Side-chain edits to a minibinder against a Crp/Fnr family regulator

The target is a Crp/Fnr family transcriptional regulator from Acidobacteriota, possibly one domain of the full protein. The site is largely helical, with neighboring strands and loops. Nothing here is measured: all structures and effects on binding are computed.

Target sequence: MGLKSYPAEFPKGDHRPCQTLTELTLAHMPRDGSHGRARAYRKGGSVWRAEDRADSIFFLQRGQVAVLVGDAAGREVILRVVEAGEPFGELCFCGGPSKVRQTTVRAVLPSEAVEIKLDVFTNYLQENRAVLAAFVFTFCIRLADAERRIEVLAYRGAVDRLGWLLVHLANTRGPAKAGRTGDVAVPVSHEELAQLGAMSRPHVTVTMGRLRRLGLVRYERNQPLFVDVLRLTAYLSGEPGPSKKVKRI

Starting binder, 90 residues in three helices: MEDIEEFIEYLKEFQKKFKEDLIKVDNDDIKKLLKYLVERVEIYMEIVKDIAEENDDDGDDDGDVLDYDYDELKSIHDFLVILLEALEEE

Predicted structure:
């Protein structure tokens, strides 16, 4: 067993915008099918393996495929799962002339896809502004997926580091009466948090955003930072929602 | 624009405009989106570097998913910059 543990599958956002690229691209294909090639894969079959040439984009029509990388322990890690109606393989646009696949893609279910060569797809991008806009949107979605994956990985240290720092600051800089109840005003900036936590400023900002979405901190421009010390402490300690357990008992 | 939920809401609003109007998204809209994405990618490349530095003490030659994430972000960044430059030359 390796030193690191990854989830079986990273969280996936809303990929409905990726279906727009598929719809627009397939609508602009010649009716005789000369620009796309139908591909079929049995369950467990590989669409590509790492180190294969990266010269095509795929549009999944039916089934489901997984995008995989291997870790040092020999385990396969699923980076994402591609559903019917979504493109995959588009990152081959991002390399030099001899780009190779850095992932393996394997069918999880019996699957069918349309394969389009990059030079053909590039012509679609040049000829149709809507296809170009949809293609850029696909990268927006890929970036958002990567961000969620990175947030999961950062959780192992950054949330703990920043969270415990916030609890500490709430107890040492906050009002004496507020240490155990309600939100505590903490006089600290994100820049100071970055310095105290030995984190980059963008890393603090993203991590603080996650804590805010969880309802554990509140802040607005030109306003104090508020920390719900009890809920944050419970969260960092690995307890289920602090209000449910505390209130029931 | 450093909050992932704010970024997702921006993408949803952009998609809604694109679908509902059946209009051509102009180059200025695409350039604004590309600049936004370049900034986001740069932020996350820094975050991955922070995480990688934190993990170096573990002797990590294990083919880390973070190496893939960094390479993916760099590939996206290089492409988006090239596309933005091409659109600015118009």
């Amino acid at each position: 067993m390796g030193l690191k543990s990854y989830p079986a599958e990273f969280p996936k956002g809303d990929h409905r915008p990726c279906q727009t690229l598929t719809e627009l691209t397939l609508a602009h294909m010649p009716r005789d099918g000369s620009h796309g090639r139908a591909r079929a894969y049995r369950k467990g079959g590989s669409v590509w393996r790492a180190e294969d040439r990266a010269d095509s984009i795929f549009f999944l029509q039916r089934g489901q495929v997984a995008v995989l990388v291997g870790d040092a322990a020999g385990r396969e890690v699923i980076l994402r799962v591609v559903e019917a109606g979504e493109p995959f393989g588009e990152l081959c646009f991002c390399g030099g002339p001899s780009k190779v696949r850095q992932t393996t893609v394997r069918a999880v279910l019996p699957s069918e896809a349309v394969e389009i060569k990059l030079d053909v797809f590039t012509n679609y991008l040049q000829e149709n502004r809507a296809v170009l806009a949809a293609f850029v949107f696909t990268f927006c979605i890929r970036l958002a997926d990567a961000e969620r994956r990175i947030e999961v990985l950062a959780y192992r240290g950054a949330v703990d580091r920043l969270g415990w720092l916030l609890v500490h600051l709430a107890n040492t800089r906050g009002p004496a009466k507020a240490g155990r109840t309600g939100d505590v005003a903490v006089p600290v900036s994100h820049e100071e948090l970055a310095q105290l936590g030995a984190m980059s400023r963008p890393h603090v900002t993203v991590t603080m955003g996650r804590l805010r979405r969880l309802g554990l901190v509140r802040y607005e421009r030109n306003q104090p930072l508020f920390v719900d010390v009890l809920r944050l402490t419970a969260y960092l300690s690995g307890e289920p929602g602090p209000s449910k357990k505390v209130k029931r008992i | 624009m450093e909050d992932i939920e704010e970024f997702i809401e921006y993408l949803k609003e952009f998609q809604k405009k694109f679908k509902e109007d059946l209009i051509k998204v102009d180059n200025d809209d695409i350039k604004k989106l590309l600049k936004y994405l370049v900034e986001r990618v740069e932020i996350y490349m820094e975050i991955v570097k922070d995480i990688a530095e934190e993990n170096d003490d573990d002797g990590d030659d294990d083919g880390d998913v973070l190496d893939y994430d960094y390479d993916e972000l760099k590939s996206i960044h290089d492409f988006l910059v090239i596309l933005l430059e091409a659109l600015e030359e118009e």

Each candidate is made from, and compared with, the current lead, initially the starting binder. Edited residues always belong to the binder.

The first candidate carries Asp26 to Glu and Asp58 to Glu, which seem inconsequential for predicted binding. Both edits lengthen a loop residue and preserve its charge. Glu26 just reaches target Arg129, while position 58 stays clear of the target. Neither is kept.

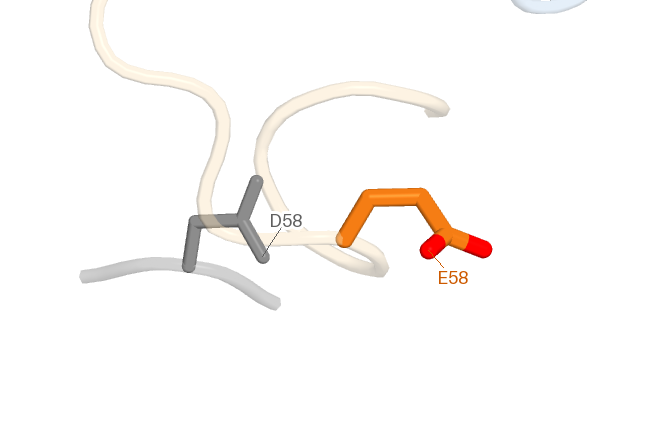
Asp58 to Glu, with the old binder overlaid on the new pose and no target residue near enough to draw; close-ups show old side chains gray, new ones orange and target residues blue. Each close-up shows one of several predicted models, with close polar atoms joined by dashes; a bond that most other predictions lack is treated as absent in the text.

Ser75 to Asn, in helix 3, leaves predicted affinity flat. Both small polar side chains rest against target Cys94, so the contact is unchanged, and Ser75 stays.

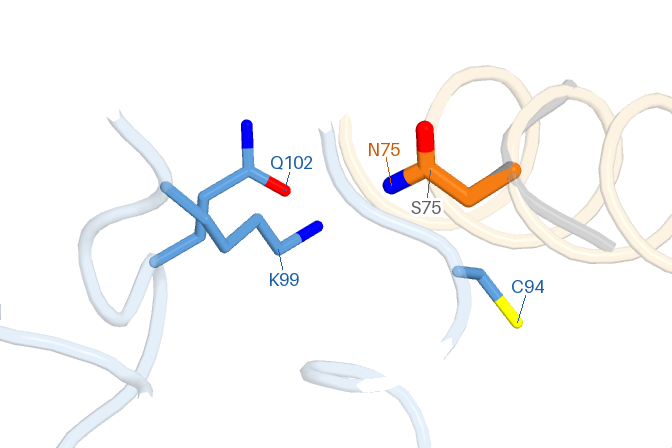
Ser75 to Asn, with target Cys94, Lys99 and Gln102.

Once Phe18 to Val, Asn27 to His, Val65 to Tyr and Phe79 to Lys are made, the binder is expected to grip more loosely, and it cannot be placed reliably. In the current lead, Phe18 contacts target Ala133, Asn27 hydrogen-bonds to target Arg129, and Val65 meets target Tyr6 and Val77. Phe79 lies among target Phe93, Cys94, Phe135 and Phe139, where a charge may be costly, but no edit is isolated. The set is dropped.

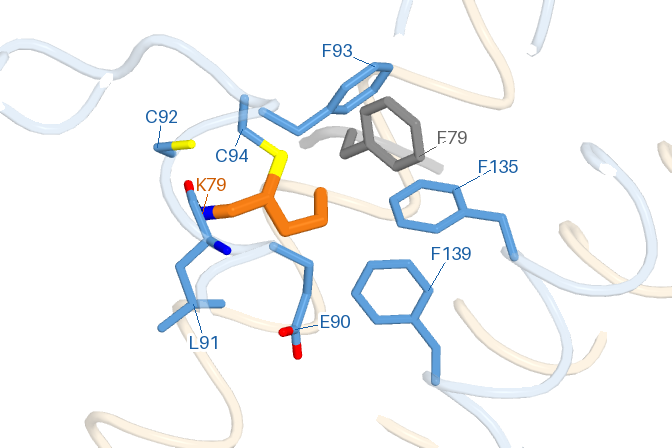
Phe79 to Lys, with target Phe93, Cys94, Phe135 and Phe139.

With Leu11 to Lys in helix 1, predicted affinity is higher. Leu11 touches target Phe137, whereas Lys11 also reaches target Cys140. The pose shifts, bringing binder Ile30 against target Arg129 and Val136. Lysine may suit this spot because its long carbon chain can cover nonpolar surface while its charge stays solvated. This becomes the current lead.

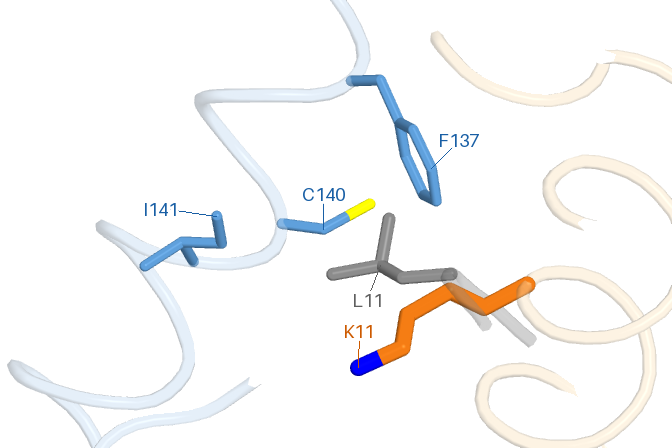
Leu11 to Lys, with target Phe137, Cys140 and Ile141.

Leu66 to Tyr, Leu73 to Phe, Asp78 to Val and Leu83 to Phe render the binder a far weaker predicted partner. Tyr66 adds a hydrogen bond to the backbone of target Leu153, Phe73 presses more fully on target Leu143, Ala146 and Ile150, Val78 grazes target Cys94, and Phe83 extends to target Val136. Binder Phe18, Ile30 and Asp64 lose contacts, suggesting that the added bulk in helix 3 disturbs the wider fit. The edits are discarded.

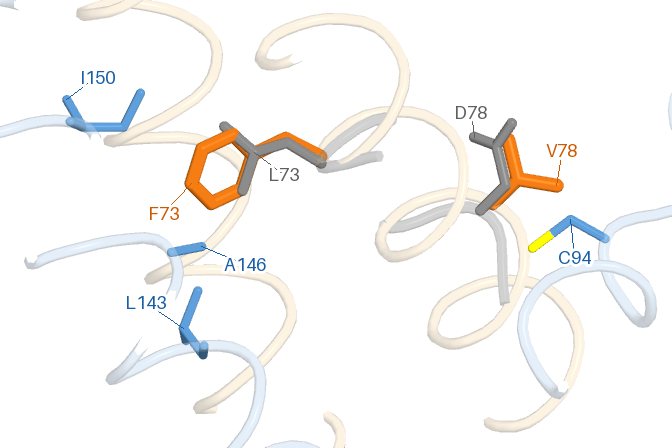
Leu73 to Phe and Asp78 to Val, with target Cys94, Leu143, Ala146 and Ile150.

Asn27 to Arg and Leu33 to Ala, both in helix 2, appear strongly unfavorable to predicted binding. Leu33 covers target Val136, Phe137 and Cys140, but alanine only brushes Val136. Arg27 loses the light contact with target Arg129, and the pose shifts. Lost hydrophobic cover and charge repulsion are both plausible causes. The current lead stands.

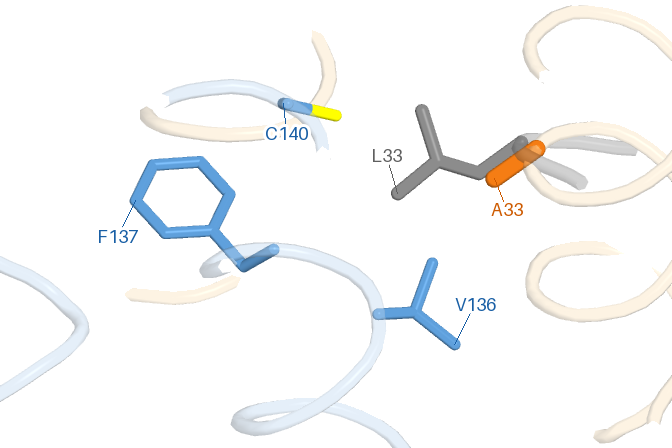
Leu33 to Ala, with target Val136, Phe137 and Cys140.

For Tyr44 to Ser with Glu46 to Lys, computed affinity stays level. The Tyr44 ring lies against target Glu147, Ile150 and Glu151 and hydrogen-bonds to the last, whereas serine only bonds to Glu147. Lys46 gives up slight contacts with target Ser200 and Pro202. In the shifted pose, binder Asn55 bonds to target Arg156, possibly compensating. Neither edit is retained.

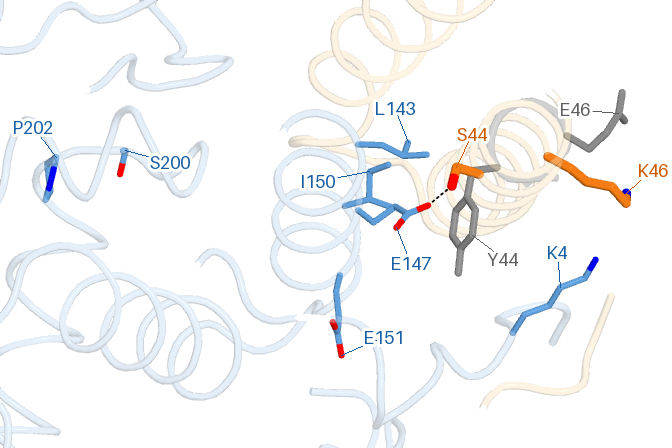
Tyr44 to Ser and Glu46 to Lys, with target Glu147, Ile150, Glu151, Ser200 and Pro202.

After Gln15 to Arg, Ile30 to His, Val65 to Thr and Leu80 to Lys, the modelled grip is far looser, with no dependable placement. In the current lead, Gln15 bonds to target Asp14, Val65 touches target Arg248, Ile30 sits against target Leu132, Ala133 and Val136, and Leu80 meets target Phe139. Polar groups at those last two nonpolar patches could explain the loss, although the effects cannot be separated. All are dropped.

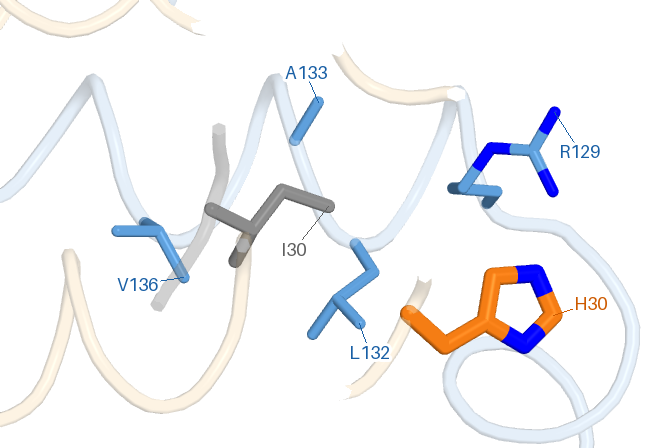
Ile30 to His, overlaid on the earlier pose, with target Arg129, Leu132, Ala133 and Val136.

With Asp26 to Ile alone, predicted affinity is far lower and the binding arrangement becomes uncertain. Asp26 only skims target Arg129, so contacts do not explain the size of the effect. Since glutamate is tolerated here, the loop may need an acidic or polar residue to hold its shape. Asp26 stays.

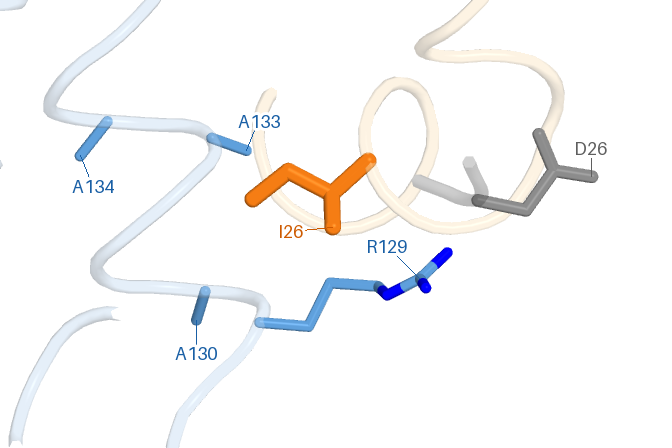
Asp26 to Ile, with target Arg129, Ala130, Ala133 and Ala134.

Phe79 to Ser makes the binder more potent in the prediction. Serine gives up the ring's contacts with target Phe93 and Phe135, keeps target Phe139, and hydrogen-bonds to the backbone of target Cys94. Binder Ile82 now meets target Phe93 and Cys94, and binder Ile76 reaches target Arg142. A small polar residue may let helix 3 settle in a way that neither phenylalanine nor the earlier lysine allows. This is now the current lead.

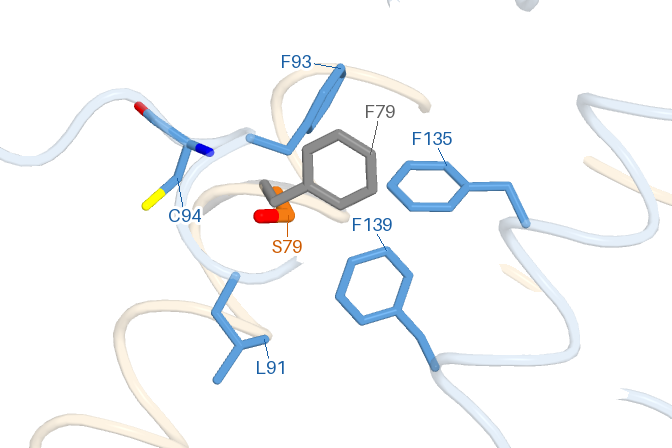
Phe79 to Ser, with target Phe93, Cys94, Phe135 and Phe139.

Glu2 to Lys and Tyr44 to Lys seem to make little difference to modelled binding. Position 2 remains off the interface, and Lys44 keeps only target Glu147 among the tyrosine's partners. The pose shifts, with binder Phe14 and Gln15 trading target Phe137 for target Arg16. The ring at position 44 again looks dispensable, but the current lead is unchanged.

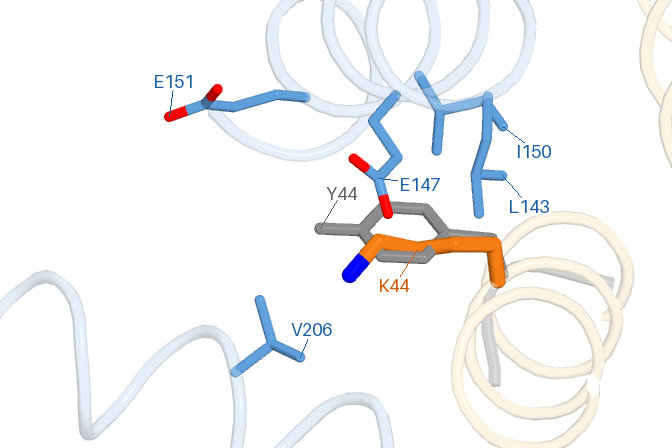
Tyr44 to Lys, with target Glu147, Ile150, Glu151 and Val206.

Lys11 to Arg with Tyr68 to Gly registers no real change in predicted affinity. Arg11, also long and basic, covers target Phe137 and Cys140. Gly68 loses most of the tyrosine's contact with target Val69, Leu79 and Thr103, so either that patch contributes little or the edits offset each other. Neither is carried forward.

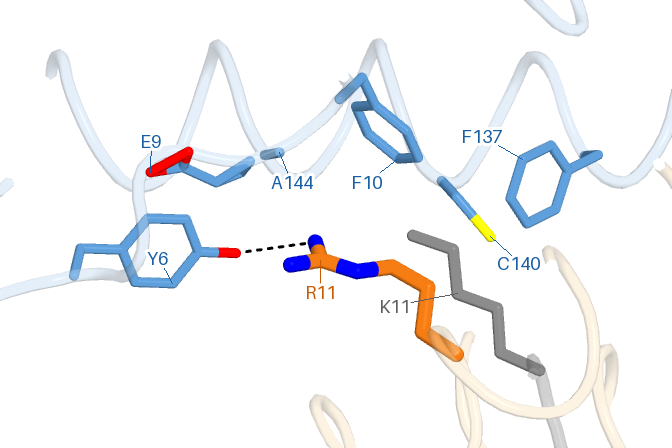
Lys11 to Arg, with target Phe137, Cys140 and Ala144.

Once Glu72 to Leu is made, the binder is expected to hold about as tightly as before. A salt bridge to target Arg149 gives way to nonpolar contact with target Leu91, apparently an even trade. Glu72 remains.

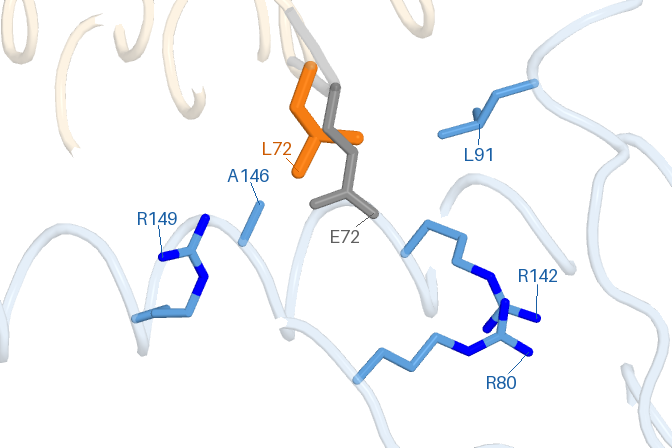
Glu72 to Leu, with target Leu91, Arg142 and Arg149.

With Glu54 to Asp, Asp64 to Asn, Leu80 to Met and Ile82 to Asn, computed affinity is lower. Asp54 preserves the salt bridge to target Arg161 and Met80 still meets target Phe139, while Asn64 loses a faint contact with target Ala72. Asn82 exchanges nonpolar contact with target Phe93 and Cys94 for a backbone hydrogen bond to Cys94. That exchange is a plausible but unproven cause, and the set is dropped.

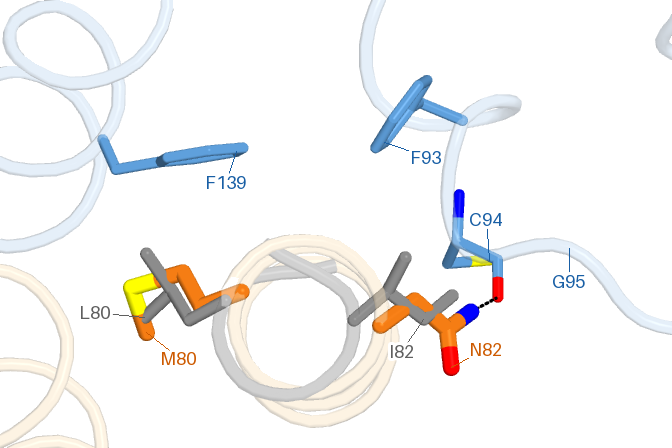
Ile82 to Asn and Leu80 to Met, with target Phe93, Cys94 and Phe139.

Glu54 to Phe and Asp69 to Thr render the binder more potent in the model. Phe54, in helix 2, replaces the salt bridge with a ring lying against target Gly157, Ala158 and Arg161. Thr69, in helix 3, loses a hydrogen bond to target Tyr6, swaps its salt bridge with target Arg149 for a hydrogen bond, and still touches target Ile150. Close packing may be worth more than charge pairing here, though neither edit is tested alone. Both enter the current lead.

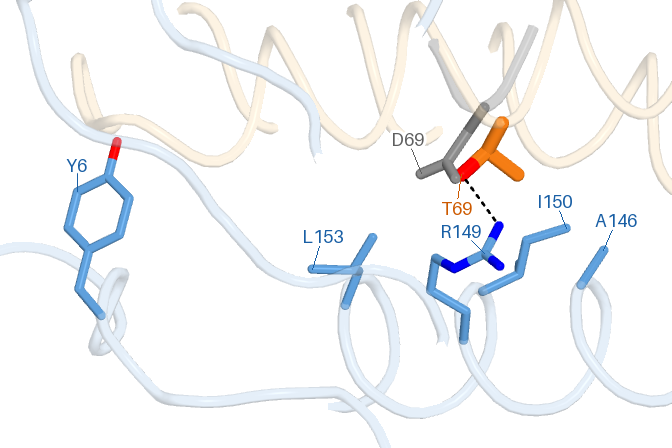
Asp69 to Thr, with target Tyr6, Arg149 and Ile150.

Gln15 to Tyr, Lys19 to Phe, Asn55 to Arg and Asp61 to Glu appear favorable to predicted binding. In helix 1, Tyr15 keeps the contact with target Phe137, adds target Pro17 and bonds to target Asp14. Phe19 covers target Pro17, Thr20 and Phe137, where lysine had no lasting contact. Glu61 gains a salt bridge to target Lys4, though it lies near the like charge of target Asp71, and position 55 stays off the interface. The aromatic rings probably extend the nonpolar interface, but the gain belongs to the group. All are kept.

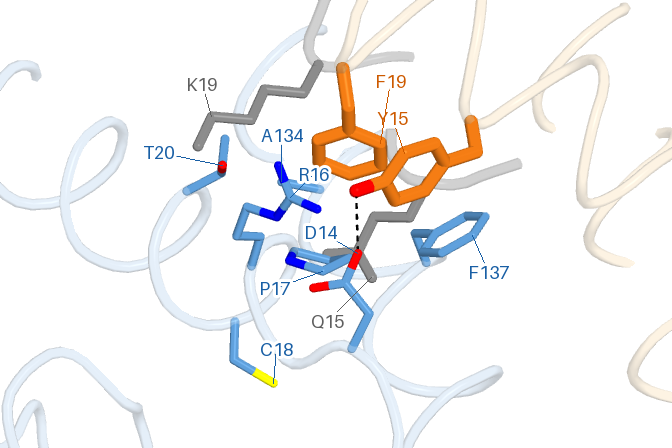
Gln15 to Tyr and Lys19 to Phe, with target Asp14, Pro17, Thr20 and Phe137.

This candidate is the best overall, with a confidently modelled interface and far better predicted binding than the start. It carries Lys11, Tyr15, Phe19, Phe54, Arg55, Glu61, Thr69 and Ser79.

Final sequence: MEDIEEFIEYKKEFYKKFFEDLIKVDNDDIKKLLKYLVERVEIYMEIVKDIAEFRDDDGDEDGDVLDYTYDELKSIHDSLVILLEALEEE

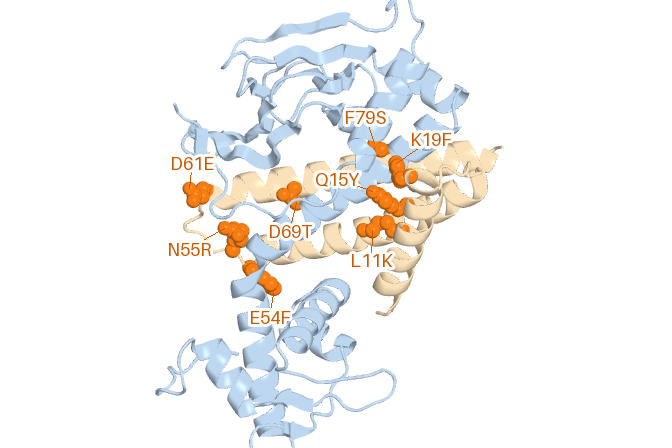
The final complex, with the target pale blue, the binder pale orange and side chains that differ from the start as orange spheres.

The predictions favor nonpolar cover of the target helix from Leu132 to Leu143, supplied by binder Ile30, Leu33, Leu37 and Leu80, with binder Ile82 against target Phe93 and Cys94. Single edits support a long basic residue at binder position 11, a small hydrogen-bonding one at 79, and an acidic one at 26. Grouped edits support aromatics at binder positions 15 and 19 near target Pro17 and Phe137, phenylalanine at 54 beside target Arg161, and threonine at 69 beside target Arg149. Binder Asp50 bonds to target Ser200 and His203 in both the starting and final models but is untested, while positions 44, 68, 72 and 75 appear tolerant. The predictions disfavor isoleucine at binder position 26 and, on grouped evidence, shrinking Leu33, making positions 30, 80 or 82 polar, or adding several bulky rings to helix 3 at once.